# Nanobody binding to a Bacteroidota polysaccharide deacetylase family protein

A tryptophan on a short helix near the N-terminus marked this site on a polysaccharide deacetylase family protein from Bacteroidota. Around it lay a hydrophobic patch and loops bearing aromatic and basic side chains. The binder was a nanobody (VHH). Every structure and binding outcome here was computed rather than measured.

Target sequence: MYLVRTPAPVSWLYPKLLWHGDRDRKVVYLTFDDGPVPEATPWVLDRLASHGAQATFFCVGSNADAYPELVERIRAEGHGIGGHTWDHRNGRKEQDRAYFRSVISCQNALATHLFRPPYGRLNRHQMHLLSRRYCIVMWDVLSGDFDARCSPDRCARNVLFHARNGSIVVFHDSVKAWPRLREALPRVLTDLQEQGYSFEALPGSTTDLPDSFQASMPPTRS

Starting binder: QVQLQESGGGLVQAGGSLRLSCAASGRTSDVPGMGWFRQAPGKEREFVATIRWDDDITYYTDSVKGRFTISRDNAKNTVYLQMNSLKPDDTAVYYCAAYAFSSGDDDGFVLTGYWGQGTQVTVSS

Residues were numbered sequentially along each chain, without an antibody scheme. Each design was built from, and compared with, the best so far, called the incumbent.

## Tyr99Met/Leu111Phe

Tyr99Met/Leu111Phe in the binder weakened predicted binding. In CDR3, Tyr99 had rested on target Pro9, Val10 and Leu13. Leu111 had touched target Thr6 and Trp139 and made a backbone hydrogen bond with Leu3. The variant could not be placed reliably, so neither the lost ring at 99 nor the added bulk at 111 could be singled out.

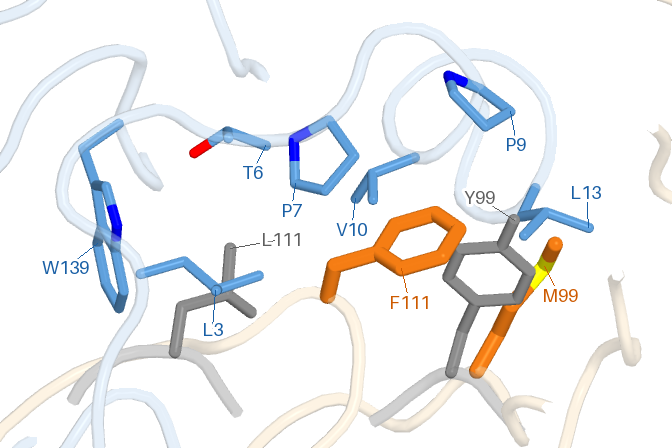
Tyr99Met/Leu111Phe overlaid on the earlier pose near target Pro9, Leu13 and Trp139, with old side chains gray, new ones orange and target residues blue. Only one of the repeated predictions is pictured each time, with dashes for its possible hydrogen bonds; the text follows the consensus of the predictions, so the two can differ.

## Asp30Ser/Gly104Trp

Asp30Ser/Gly104Trp was expected to weaken binding. Asp30 in CDR1 had formed a salt bridge with target Arg92, while Gly104 in CDR3 had no stable contact. No dependable pose emerged. Losing the charge or forcing an indole into the loop may have been responsible.

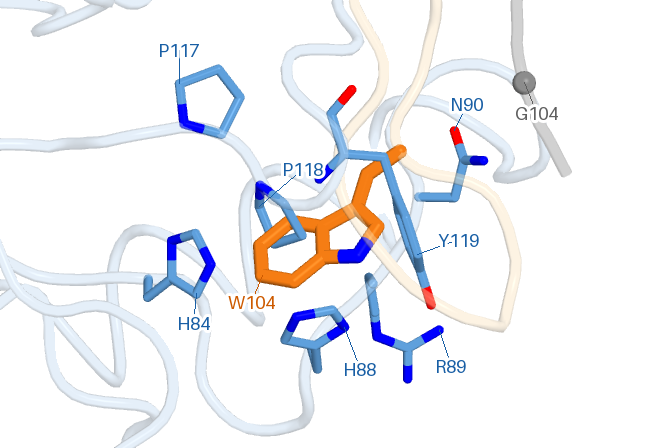
Gly104Trp overlaid on the earlier pose near target His84, His88 and Tyr119.

## Leu111Ile/Thr112Ile

For Leu111Ile/Thr112Ile, predicted affinity rose far above the incumbent's. Ile111 lost the backbone bond to target Leu3 but added Val10 and Trp19 to its contacts with Thr6 and Trp139. Its CDR3 neighbour Ile112 only grazed target Leu3, whereas threonine had lain against Met1 and Tyr2. Elsewhere, binder Asp30 replaced Asp54 as the salt-bridge partner of target Arg124.

Isoleucine's branching may have suited the hydrophobic surface at 111 better, though the changes were not tested separately. Both were carried forward.

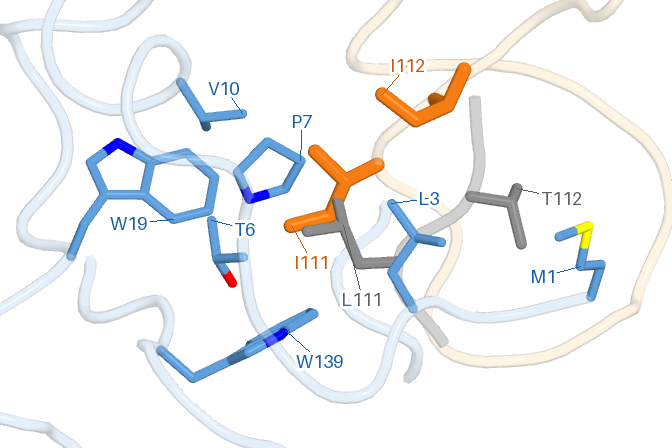
Leu111Ile/Thr112Ile with target Leu3, Thr6, Val10, Trp19 and Trp139.

## Gly33Asn

Gly33Asn in the binder greatly weakened predicted binding. The CDR1 glycine had just brushed target Leu13. Asparagine pressed against it and hydrogen-bonded to Tyr14, but the pose shifted. Binder Pro32 left target Tyr14, Phe37 left Pro7, and Asp30 lost its salt bridge to Arg124. There was probably too little room for the side chain, and the contacts gained did not compensate.

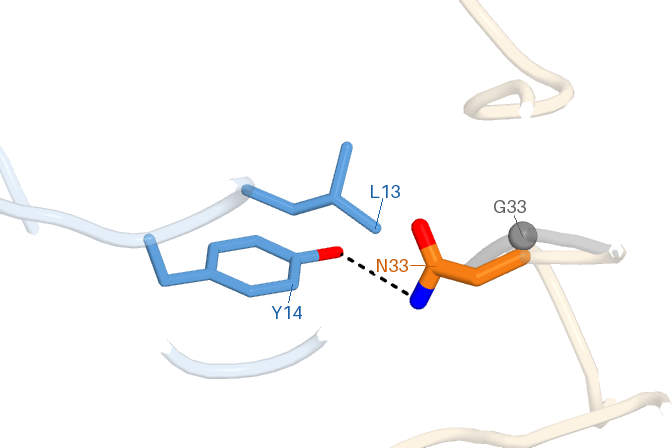
Gly33Asn beside target Leu13 and Tyr14, with the old binder overlaid on the new pose.

## Ile57Tyr/Phe101Tyr

Ile57Tyr/Phe101Tyr was expected to reduce affinity. In CDR2, Tyr57 kept target Trp12 but lost Pro219. In CDR3, Phe101 had nestled against target Tyr14, Leu17 and Met138. Tyr101 kept Tyr14 but moved to Asn123, Arg124 and Met127, making a backbone bond with Leu122. The binder's Asp30 salt bridge to Arg124 disappeared. The hydroxyl may have been unwelcome in the original nonpolar niche, although the change at 57 could also have contributed.

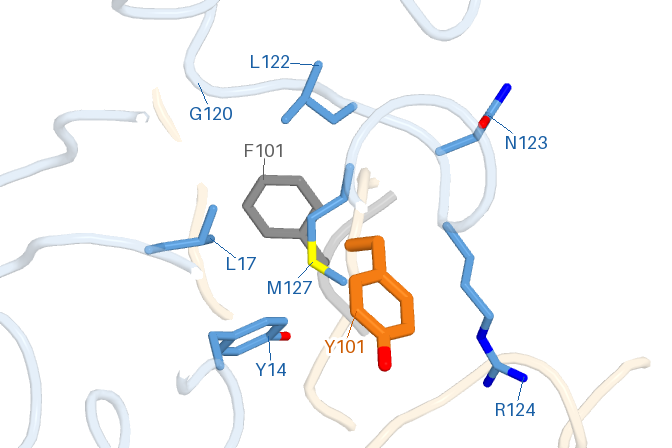
Phe101Tyr with target Tyr14, Leu17, Leu122, Arg124 and Met127.

## Thr58Arg/Asp107Ile

With Thr58Arg/Asp107Ile, predicted affinity stayed about level with the incumbent's. Thr58 in CDR2 had only skimmed the target, whereas arginine brought hydrogen bonds to the backbone of target Thr220 and Ser222. In CDR3, Ile107 lost the backbone bond that aspartate had made to target Arg121. Gain and loss may have cancelled, and the pair was not kept.

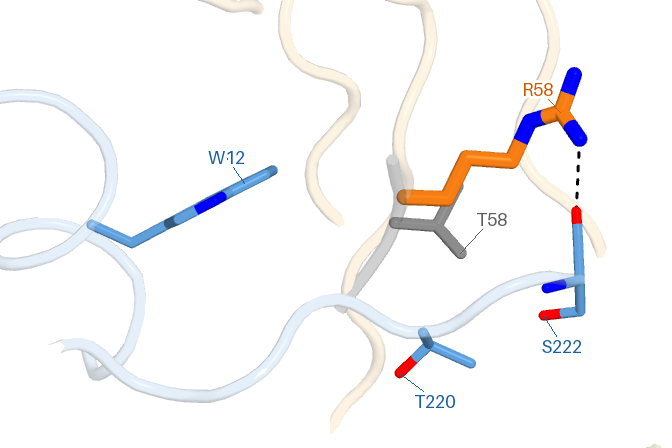
Thr58Arg with target Trp12, Thr220 and Ser222.

## Thr50Pro/Ser102Trp

Thr50Pro/Ser102Trp in the binder sharply weakened predicted binding. Thr50 in CDR2 had sat against target Pro9 and Trp12, and Ser102 in CDR3 against target Arg92. The variant had no reliable placement. Proline may have distorted the strand supporting CDR2, or tryptophan may have crowded Arg92.

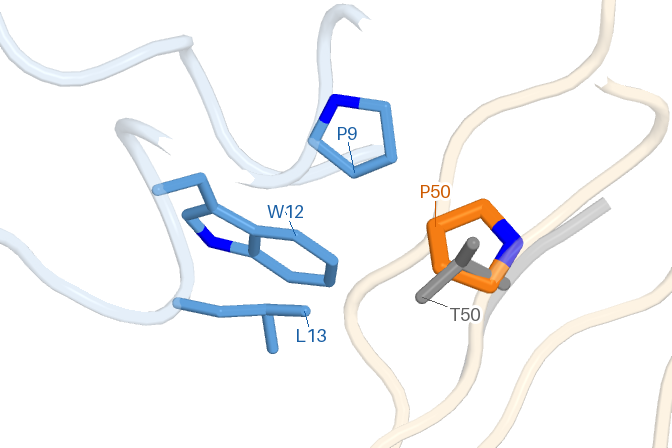
Thr50Pro overlaid on the earlier pose near target Pro9, Trp12 and Leu13.

## Ile57Val

Ile57Val was expected to leave binding about as it was. The shorter CDR2 side chain gave up target Trp12, kept Pro219 and picked up Arg221. Either branched aliphatic residue apparently served beside the target's C-terminal tail. Isoleucine stayed.

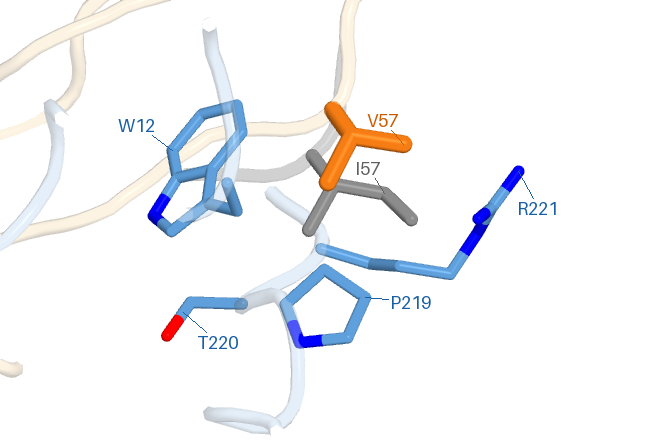
Ile57Val with target Trp12, Pro219 and Arg221.

## Gly104Ser

For Gly104Ser, computed affinity showed no real departure from the incumbent's. Both residues bonded to target Arg121 through their backbone, which may explain the tolerance. Binder Asp105 gained a salt bridge to target Lys93, and Phe109 reached target Val170, without evident benefit. The change was not kept.

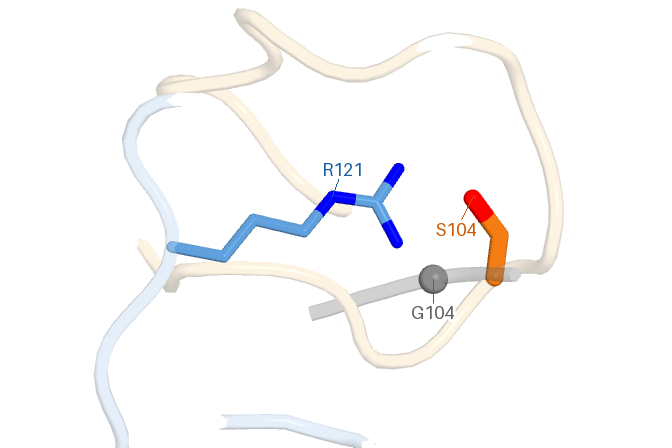
Gly104Ser beside target Arg121.

## Ser102Leu/Phe109Met

Ser102Leu/Phe109Met in the binder left predicted binding essentially unchanged. Leu102 left target Arg92 and only grazed Arg121. Phe109, also in CDR3, had contacted target Trp139, Leu142, Phe146 and His172, with a backbone bond to Tyr119. Methionine lost that bond and His172, but kept the hydrophobic trio and touched Tyr119 and Val170. An aromatic ring therefore seemed dispensable at 109. The incumbent stood.

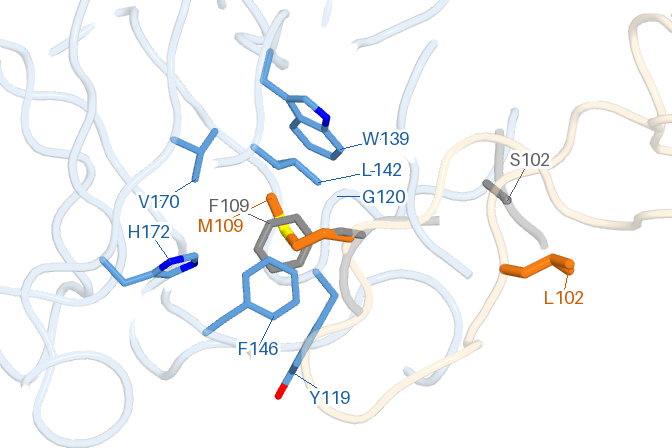
Ser102Leu/Phe109Met with target Tyr119, Trp139, Leu142 and Phe146.

## Phe109Pro

Phe109Pro was expected to improve binding. Proline held on to target Trp139, Leu142 and Phe146 while losing His172 and the backbone bond to Tyr119. Binder Phe101 also slipped off target Leu17. These contacts did not explain the gain, but proline may have stiffened CDR3 in a useful shape while remaining nonpolar. The change was carried forward.

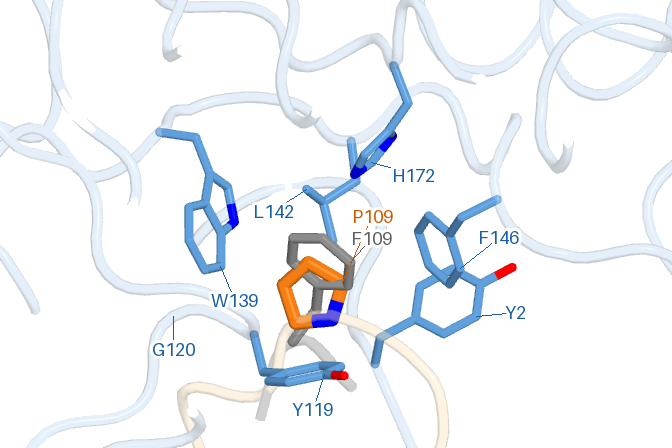
Phe109Pro with target Tyr119, Trp139, Leu142, Phe146 and His172.

## Ala100Tyr/Ser103Lys

With Ala100Tyr/Ser103Lys, predicted affinity roughly matched the incumbent's. Tyr100, like alanine, merely brushed target Tyr14. Position 103 traded glancing contact with target Arg92 and Lys93 for equally slight contact with Arg92 and Arg121. Neither larger CDR3 side chain found a close partner, which probably accounted for the flat result. Neither was kept.

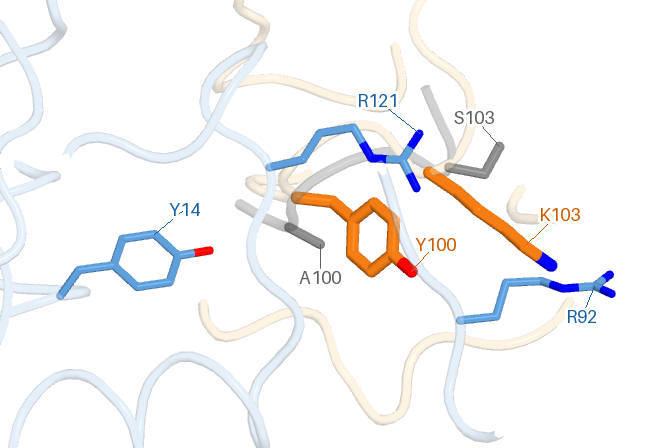
Ala100Tyr/Ser103Lys with target Tyr14, Arg92 and Arg121.

## Ser29Leu/Arg52Lys

Ser29Leu/Arg52Lys in the binder made little difference to predicted binding. In CDR1, Leu29 lost serine's backbone bond to target Arg124. In CDR2, Lys52 lay against target Trp12 and Leu13 as arginine had, suggesting that the long aliphatic stem sufficed there. The incumbent remained.

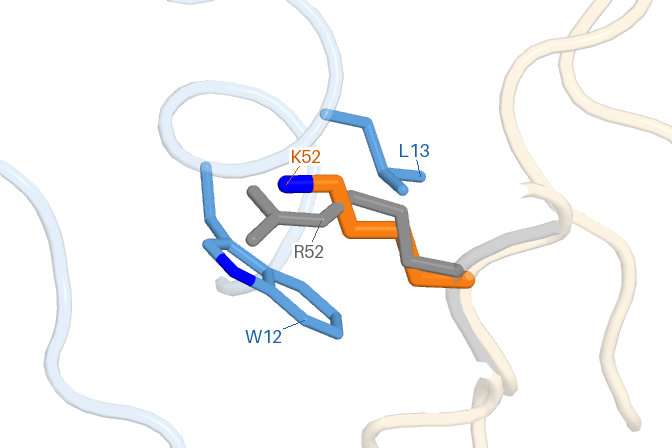
Arg52Lys against target Trp12 and Leu13.

## Gly104Asp/Gly108Ser

Gly104Asp/Gly108Ser was expected to strengthen binding. Both CDR3 glycines had made backbone bonds to target Arg121. Ser108 kept its bond and added contact with target Tyr2, while Asp104 had no lasting partner. Binder Phe101 regained target Leu17 and Asp107 settled against Tyr119, although backbone bonds from Ser29 to Arg124 and from Phe101 to Arg92 were lost.

Replacing glycines may have steadied the loop, and extra negative charge may have suited the basic surroundings. Neither change could be credited alone, and both were kept.

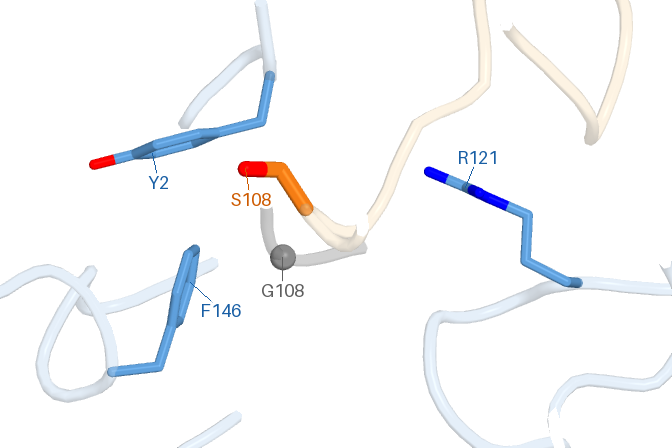
Gly108Ser with target Tyr2, Arg121 and Phe146.

## The overall best design

The best design carried Gly104Asp/Gly108Ser/Phe109Pro/Leu111Ile/Thr112Ile, all in CDR3. It was predicted to bind far better than the starting nanobody, and its interface was modelled with confidence.

Final binder: QVQLQESGGGLVQAGGSLRLSCAASGRTSDVPGMGWFRQAPGKEREFVATIRWDDDITYYTDSVKGRFTISRDNAKNTVYLQMNSLKPDDTAVYYCAAYAFSSDDDDSPVIIGYWGQGTQVTVSS

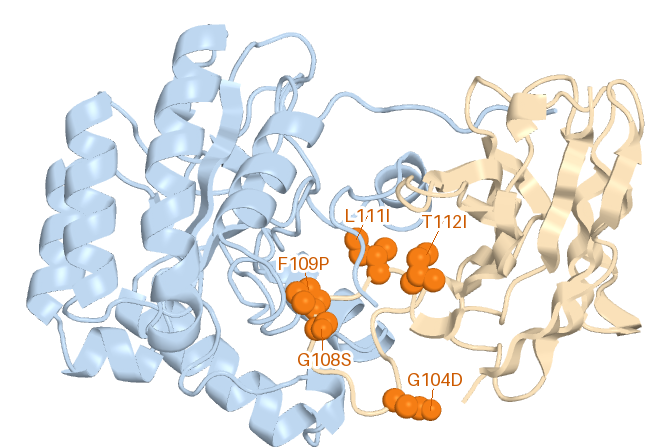
The whole final complex, with the target pale blue, the binder pale orange and side chains that differ from the start as orange spheres.

## What the predictions favored at this site

The predictions favored a nonpolar core. Binder Ile111 lay against target Thr6, Trp19 and Trp139, and the compact Pro109 against Trp139, Leu142 and Phe146. Aromatic residues covered the adjoining patch, with Phe101 on target Tyr14, Leu17, Trp19 and Met138, and Tyr99 on Val10 and Leu13. Binder Thr50, Arg52, Ile57 and Tyr59 surrounded target Trp12, with lysine tolerated at 52 and valine at 57. Framework residues Phe37 and Phe47 covered target Pro7 and Pro9.

Facing the target's basic residues, the favored loop was small-sided, polar and acidic. Binder Ser102 hydrogen-bonded to Arg92, Asp107 paired with Lys93, and the backbones of Asp106 and Ser108 engaged Arg121.

The clearest thing to avoid was replacing binder Gly33, where asparagine displaced the pose. Proline at 50, tyrosine at 57 or 101, methionine at 99, phenylalanine at 111, tryptophan at 102 or 104 and serine at 30 all appeared in designs predicted to bind less well, but only in pairs, so each remained a suspect. Added hydrogen bonds did not reliably help, and the predictions favored preserving the hydrophobic fit over collecting more polar contacts.